Designing a minibinder against the Bm3R1 repressor

A tyrosine in a loop between two helices was the only aromatic residue in this binding site, surrounded by aliphatic side chains, lysines and acids. The target was the HTH-type transcriptional repressor Bm3R1 from Clostridia, possibly a single domain of it, and the binder had 82 residues. All structures and changes in binding described here were computed, and none was measured.

Target sequence: MNKEKQVEKRSSILEAAASIFSNKGYPNTKMQDIAEKAGIGKGTIYQYFKSKKHLFQQIIKEGIDLYTIGLKNEIKGYTGLEEILKKIVRFSFSFMEKHGGVLKIIASHHTLIDESMVKWIYDRKTKIINLLSKIIDESTEKIAQNAKDTNLAAYCFFGMMISVIEEKVFHNREFDVEEVSDQLVKIFLYGYM

Starting binder sequence: GKIYLIDFPSKSAKRAFIASLSEEEKKALGKKNVEDDDDDVVVLSESRWKIIKKAMQKKLGDKYSDKELMAKIAAYANELSQ

Computed backbone of the complex, before any changes:
């Protein structure tokens, strides 16, 4: 099996696993269930993933990488800061809702996130924050002479956004995503600008 | 102001691209883009993009839209890194 086919097979397994975990929860999911949904033998799945925990951790890593790719795609091109921030919020809401089942498992099964995963996740978060900081810095070029810390601003924006998304995902609060995106961005820009 | 994002296939491609620029062109990229090597992107204001665009049109051709040229820059950078 060439490299391209191996990547496709791995991705297929991750997709099947994410679906089953979201429907049955982590404890109730067996590697055999995942193998059956992916159309492979149980022995074959272990050639890709050492354990259920390892497979779940890879779902998290793939999800974060997909988020980063999707985020870059949403903001590619030439739009102003307000529109870029709205795109980021809307994309992040949609993405986190789509992956809500996995997020809930993380929240209820903390041991699935070991120390090496914490470091890996922090590294990826730092990359996202650096991207946001660059966007803010380039968008406020003349205003940035007021010596504002764009890295801090990026952390604050990301934190504000995640806090609101968590209310929707974990507490089933009904939000009008367009309205919330507009208000969140206005709160940030009024305070920052 | 409009924002332009160049998404490189790797950190090494981004480094190779930056290394290919004159000192004046590096200054036009801005400090965050040049010094932050933890990522694989360059983010440019419209004024900075105009400077980089002119330099890259001389190397890659002037028949491309901004979106096409940014993709060509990423591909060029990837070749330089290999």
């Amino acid at each position: 099996m060439n490299k391209e086919k191996q990547v496709e097979k791995r991705s297929s397994i991750l997709e099947a696993a994410a679906s089953i975990f979201s429907n049955k929860g982590y404890p109730n999911t067996k590697m055999q269930d995942i193998a059956e949904k992916a159309g492979i033998g149980k022995g074959t799945i272990y050639q890709y993933f050492k354990s259920k925990k390892h497979l779940f951790q890879q779902i998290i890593k793939e999800g974060i990488d997909l988020y980063t790719i999707g985020l870059k795609n949403e903001i590619k091109g030439y739009t102003g800061l307000e529109e870029i921030l709205k795109k980021i919020v809307r994309f992040s809401f949609s993405f986190m809702e789509k992956h809500g089942g996995v997020l809930k498992i993380i929240a209820s099964h903390h041991t699935l996130i070991d120390e090496s995963m914490v470091k890996w996740i922090y590294d990826r978060k730092t990359k996202i924050i650096n991207l946001l900081s660059k966007i803010i810095d380039e968008s406020t070029e003349k205003i940035a002479q007021n010596a504002k810390d764009t890295n801090l601003a990026a952390y604050c924006f990301f934190g504000m956004m995640i806090s609101v998304i968590e209310e929707k995902v974990f507490h089933n609060r009904e939000f009008d995503v367009e309205e919330v995106s507009d208000q969140l961005v206005k709160i940030f820009l009024y305070g920052y600008m | 102001g409009k924002i332009y994002l160049i998404d490189f296939p790797s950190k090494s491609a981004k480094r190779a691209f930056i290394a290919s620029l004159s000192e004046e062109e590096k200054k036009a990229l801005g400090k965050k883009n040049v010094e932050d090597d933890d990522d694989d992107v360059v983010v440019l204001s419209e004024s900075r993009w105009k400077i980089i665009k002119k330099a890259m049109q001389k190397k890659l051709g002037d028949k491309y839209s901004d979106k096409e040229l940014m993709a060509k820059i990423a591909a060029y950078a990837n070749e330089l890194s290999q």

The binder's first strand lay along the target's K76 and Y78, and its second along the helix bearing K134, I135 and E138. Each new design was built from the best so far, called the working design, and compared with it. Mutations always refer to the binder.

The first design was S45→D/R48→E. The serine, on the second strand, had made a backbone hydrogen bond to the target's E138, and the arginine, on the fourth helix, a salt bridge to the same residue. The design was predicted to bind far more weakly and could not be placed reliably on the target. Two new acids beside a glutamate probably caused repulsion, though their effects were not separated.

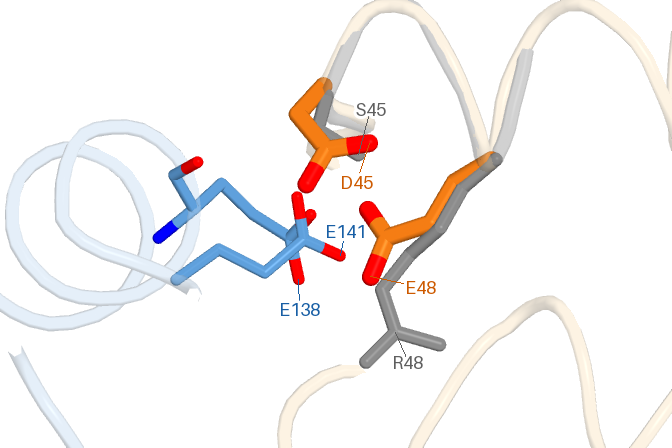
S45→D/R48→E overlaid on the earlier pose near target E138 and E141, with old side chains gray, new ones orange and target residues blue. In every panel, a dashed line is a polar contact in that particular model; some don't hold up in repeat predictions, and the text doesn't count them.

V43→Q changed a second-strand valine that rested against the target's K134, I135 and E138. It was computed to be highly unfavorable, and no dependable bound arrangement emerged. A polar amide presumably suited this patch of isoleucine and side-chain stems poorly.

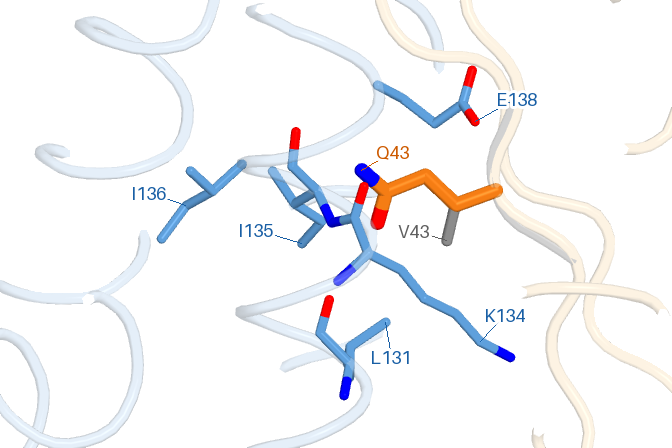
V43→Q overlaid on the earlier pose, with target L131, K134, I135, I136 and E138.

A77→G removed a methyl group from the binder's fifth helix, at a position with no steady target contact. Tighter binding was predicted, and this became the working design. The glycine made no steady contact either, so the contacts did not explain the gain.

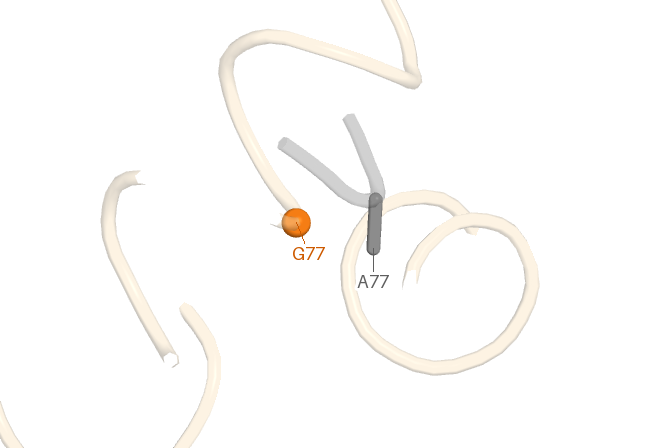
A77→G, with no target residue near enough to be drawn.

K2→L replaced a lysine just before the first strand that leaned on the target's Y78 and T79. The mutation was computed to be favorable and was kept. Leucine touched only T79, and the binder's D7 lost its salt bridge to the target's K72. An uncharged side chain may have sat more comfortably by this loop, but the contacts offered no clear reason.

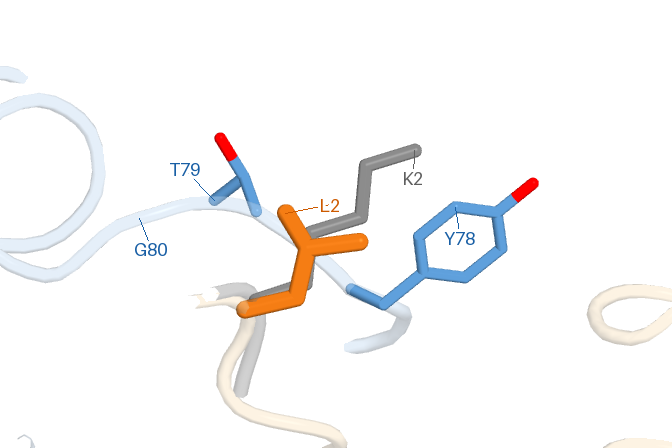
K2→L beside target Y78, T79 and G80.

Next came I3→R/R48→K. The first-strand isoleucine had nestled against the target's L81, I84 and S139 and shared a backbone hydrogen bond with T79, while the arginine paired with E138. Predicted binding was far weaker, and the pose was uncertain. Lysine preserved the charge at position 48, so a charge entering the hydrophobic pocket at position 3 was the likelier cause, although neither mutation was tested alone.

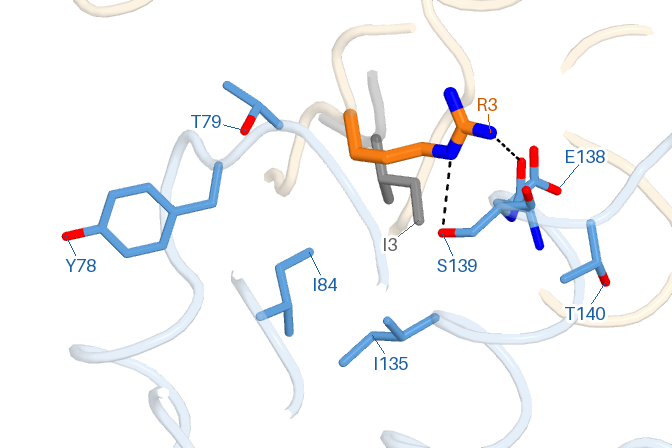
I3→R among target Y78, T79, I84, I135, E138, S139 and T140.

I3→Y put an aromatic ring in place of the same isoleucine, beside the target's L81, I84 and S139. This design was also predicted to bind much more weakly, with no trustworthy placement. The pocket apparently needed a particular aliphatic shape, which a bulky ring with a hydroxyl could not supply.

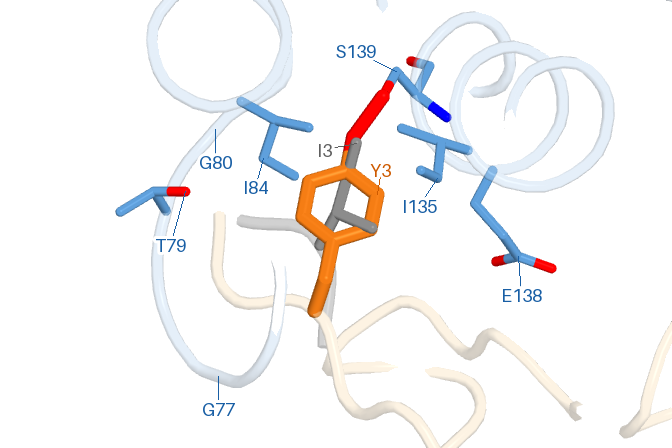
I3→Y among target G77, T79, G80, I84, I135, E138 and S139.

D7→L/D40→N neutralized two aspartates. D7, on the first strand, had lain against the target's K72 and K76, and D40, in the loop before the second strand, had a salt bridge to K72. The result was predicted to bind far more tightly and became the working design. Leucine contacted the target's N73 as well as both lysines, and asparagine hydrogen-bonded to K72. Elsewhere, the binder's K32 gave up a hydrogen bond to the target's S133 and gained a salt bridge to D137, and its K11 no longer sat near the like-charged target K127. Covering the hydrocarbon stems of the lysines plausibly helped, but the gain belonged to the pair of mutations.

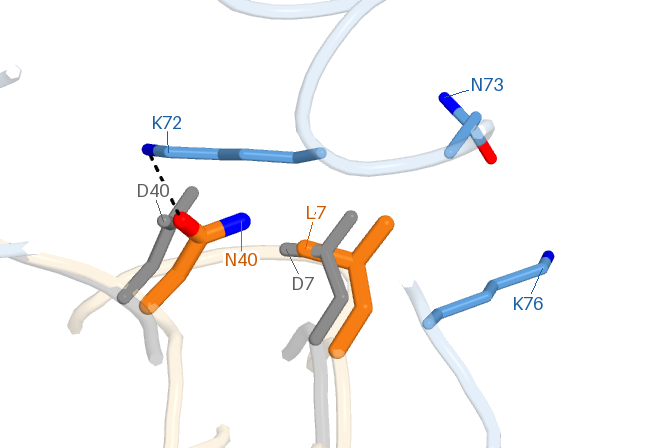
D7→L/D40→N with target K72, N73 and K76.

L7→Q altered the new leucine, which spanned the target's K72, N73 and K76. The computed effect was unfavorable. Glutamine still reached both lysines but lost N73, supporting the idea that a nonpolar side chain fitted here better than a polar one.

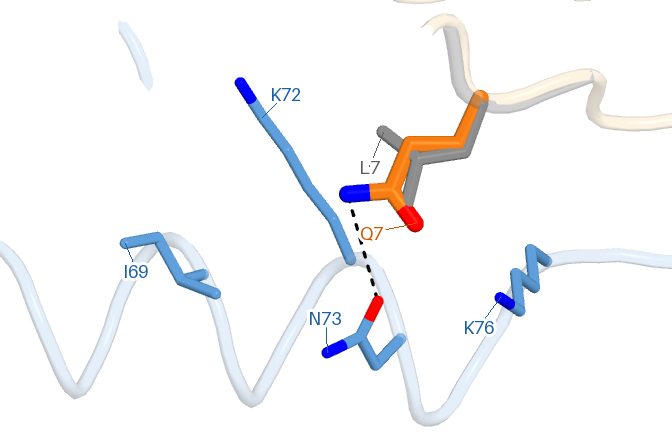
L7→Q with target I69, K72, N73 and K76.

Y4→D exchanged the first-strand tyrosine that lay against the target's Y78. Much weaker binding was predicted. Aspartate touched the target's G77 and Y78 and hydrogen-bonded to their backbone, but its neighbors loosened: the binder's I3 lost L81, and its L5 lost K76 and a backbone hydrogen bond to G77. The large ring seemed to have helped seat the whole strand.

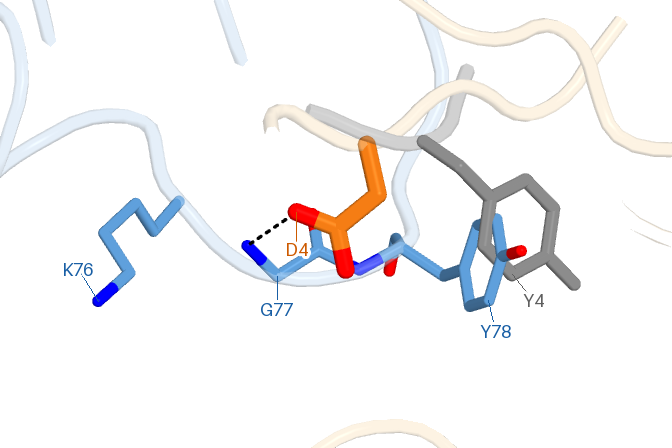
Y4→D beside target K76, G77 and Y78.

D38→H/K67→Y changed a loop aspartate that formed a salt bridge with the target's K127 and a fifth-helix lysine that only grazed Y78. Together they were computed to be strongly unfavorable. Histidine scarcely reached K127, the new tyrosine engaged Y78 no better, and the binder's K11 was again close to K127. The lost charge pair was a plausible cause, though K67→Y could have contributed.

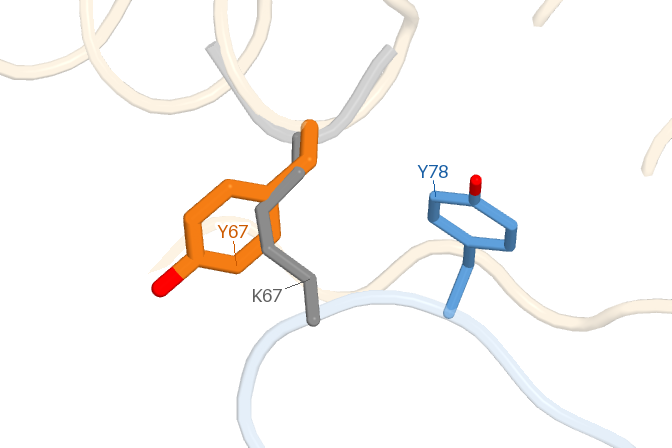
K67→Y near target Y78.

S45→V replaced the second-strand serine whose backbone hydrogen-bonded to the target's E138. The design was predicted to bind far more weakly, and its position on the target was unresolved. Valine has the same backbone groups, so its branched, nonpolar side chain may have crowded the glutamate.

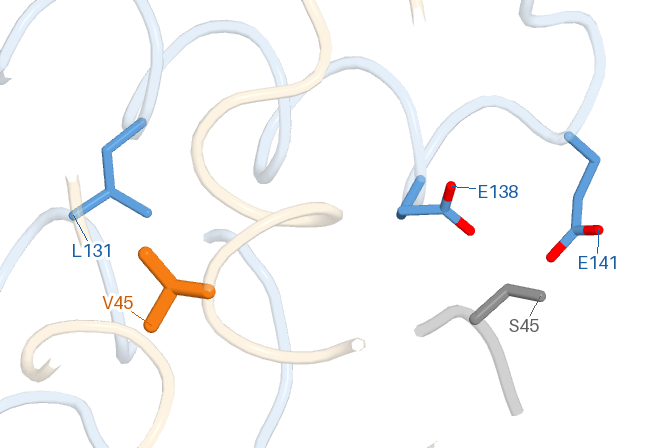
S45→V overlaid on the earlier pose, with target L131, E138 and E141.

I3→A/L5→Q changed two first-strand residues. I3 had filled the space by the target's L81, I84 and S139, and L5 had touched I75, K76 and I135, with backbone hydrogen bonds to T79 and G77 respectively. The pair was computed to be very unfavorable. Both backbone bonds survived, and glutamine added hydrogen bonds to the backbone of the target's I75 and G77. However, alanine no longer reached L81 or I84, and glutamine lost the nonpolar contact with I75. New polar bonds apparently could not repay the lost hydrophobic burial.

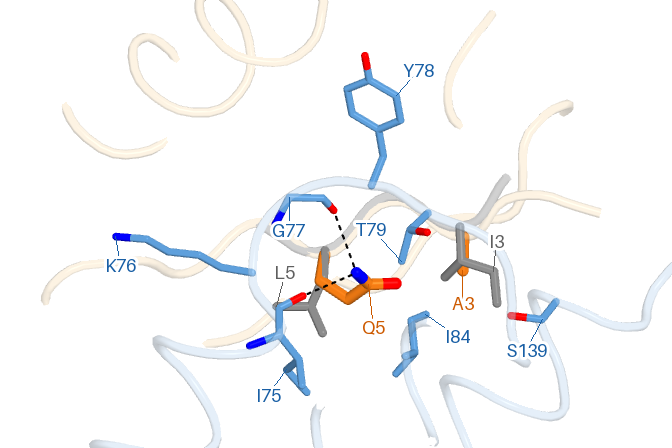
I3→A/L5→Q with target I75, K76, G77, Y78, T79, I84 and S139.

Y4→H offered a smaller ring in place of the tyrosine against the target's Y78. It was predicted to bind more weakly, by a smaller margin than Y4→D. Histidine kept the contact with Y78, which the binder's M70 now also touched and its D66 left. A smaller, more polar ring probably did only part of the tyrosine's job.

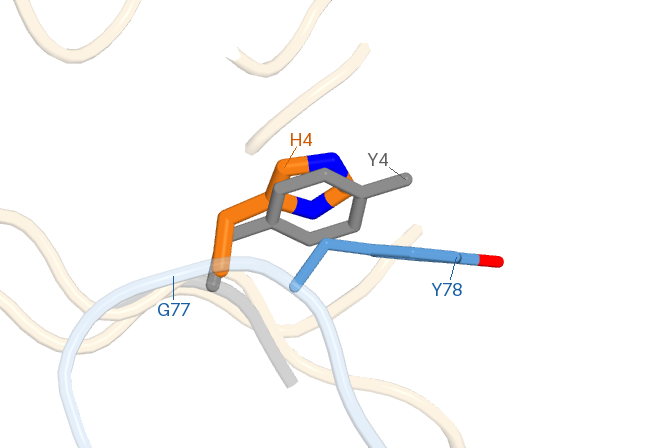
Y4→H beside target G77 and Y78.

D39→E lengthened a loop acid that had a salt bridge to the target's K134. Predicted binding was essentially unchanged, and the working design kept its aspartate. Glutamate paired with the target's K72 instead, suggesting that either lysine could serve as a partner.

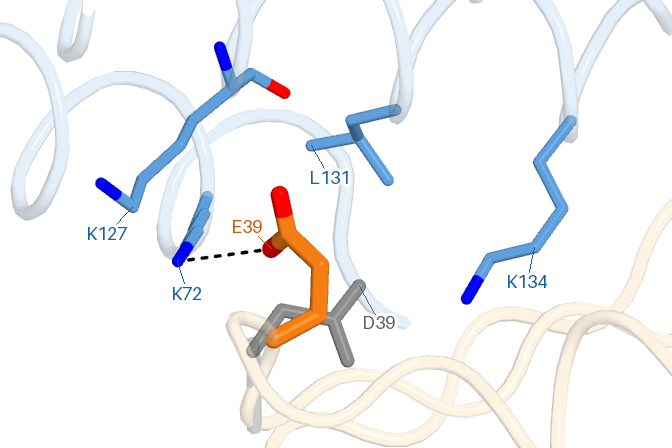
D39→E among target K72, K127, L131 and K134.

V43→N put a short amide where valine met the target's K134, I135 and E138. It was computed to be heavily unfavorable, and no reliable complex was obtained. Since asparagine is close to valine in size and fared as poorly as glutamine, polarity looked like the shared problem.

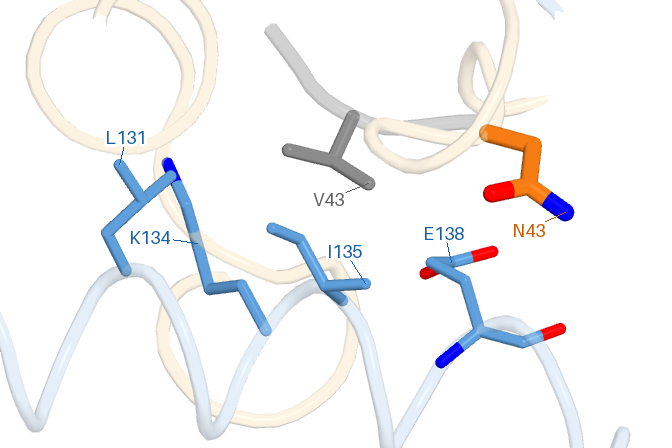
V43→N overlaid on the earlier pose, with target L131, K134, I135 and E138.

K32→L replaced a third-helix lysine that lay along the target's K134 and formed a salt bridge with D137. Weaker binding was predicted. Leucine touched both residues but could not pair with the aspartate, so the charge likely mattered.

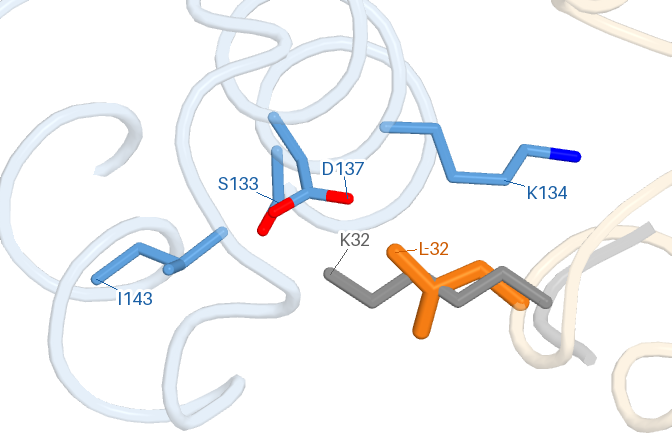
K32→L with target S133, K134, D137 and I143.

D38→S/D39→N removed the loop charges that paired with the target's K127 and K134, respectively. This design was predicted to bind much more weakly. Serine only brushed K127, and asparagine made slight contact with K72 and K134. The loop evidently benefited from negative charge facing these lysines, though the share of each aspartate remained unknown.

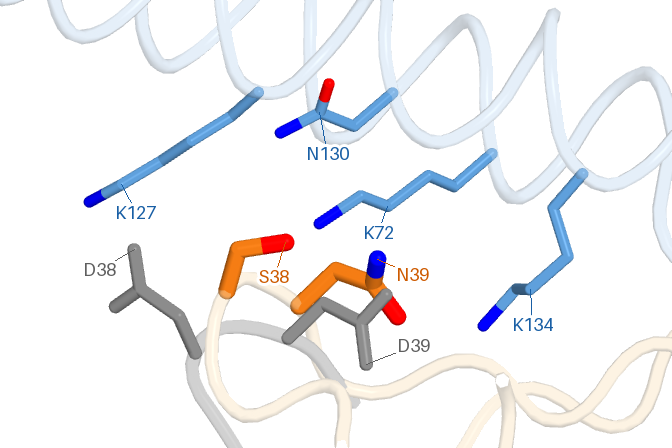
D38→S/D39→N with target K72, K127, N130 and K134.

R48→Q neutralized the arginine salt-bridged to the target's E138. The mutation was computed to be unfavorable. Glutamine hardly reached the glutamate, and backbone hydrogen bonds from the binder's V41 to K134 and from its S45 to E138 disappeared. The salt bridge may have helped hold the second strand against the target helix.

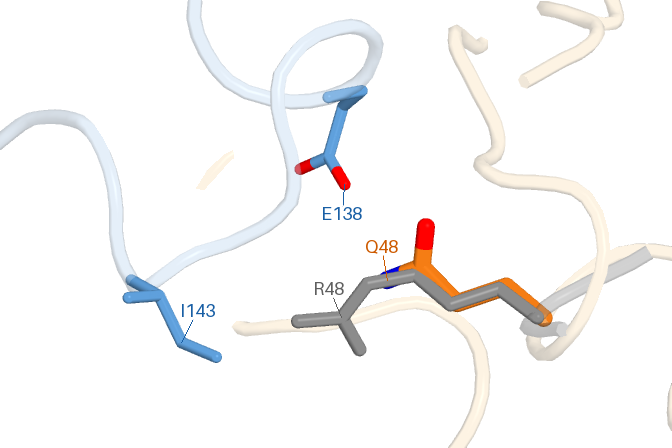
R48→Q near target E138 and I143.

The best design overall carried K2→L/D7→L/D40→N/A77→G. It was predicted to bind far more tightly than the starting binder, and its interface was modelled with confidence.

Final binder sequence: GLIYLILFPSKSAKRAFIASLSEEEKKALGKKNVEDDDDNVVVLSESRWKIIKKAMQKKLGDKYSDKELMAKIAAYGNELSQ

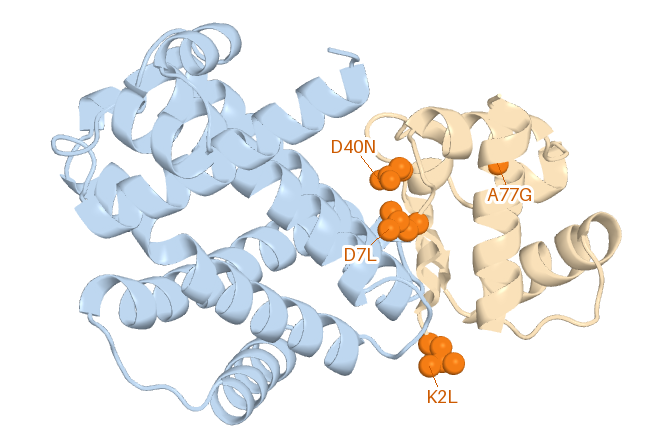
The final complex, with the target pale blue, the binder pale orange and side chains that differ from the start shown as orange spheres.

The predictions favored a binder with a hydrophobic first strand bonded to the backbone of the target's G77 and T79. That meant isoleucine at binder position 3 against the target's L81 and I84, tyrosine at 4 against Y78, and leucine at 7 across K72, N73 and K76. Leucine at 5, against the target's I75 and I135, appeared to belong to this group, though it was changed only in combination. On the second strand, the predictions favored valine at 43 against the target's I135 and a small serine at 45 beside E138. Leucine at 2 and glycine at 77 were preferred for less obvious reasons.

Around that core, the favored binder matched the target's charges, with arginine at 48 for E138, lysine at 32 for D137, and acids at 38 and 39 for the nearby lysines. Either aspartate or glutamate served at 39, and a neutral asparagine at 40 sufficed for K72 when accompanied by leucine at 7. The predictions argued against polar residues in the hydrophobic positions, an aromatic ring at 3, smaller side chains at 4, valine at 45, acids facing the target's E138, and neutralizing the loop at 38 and 39.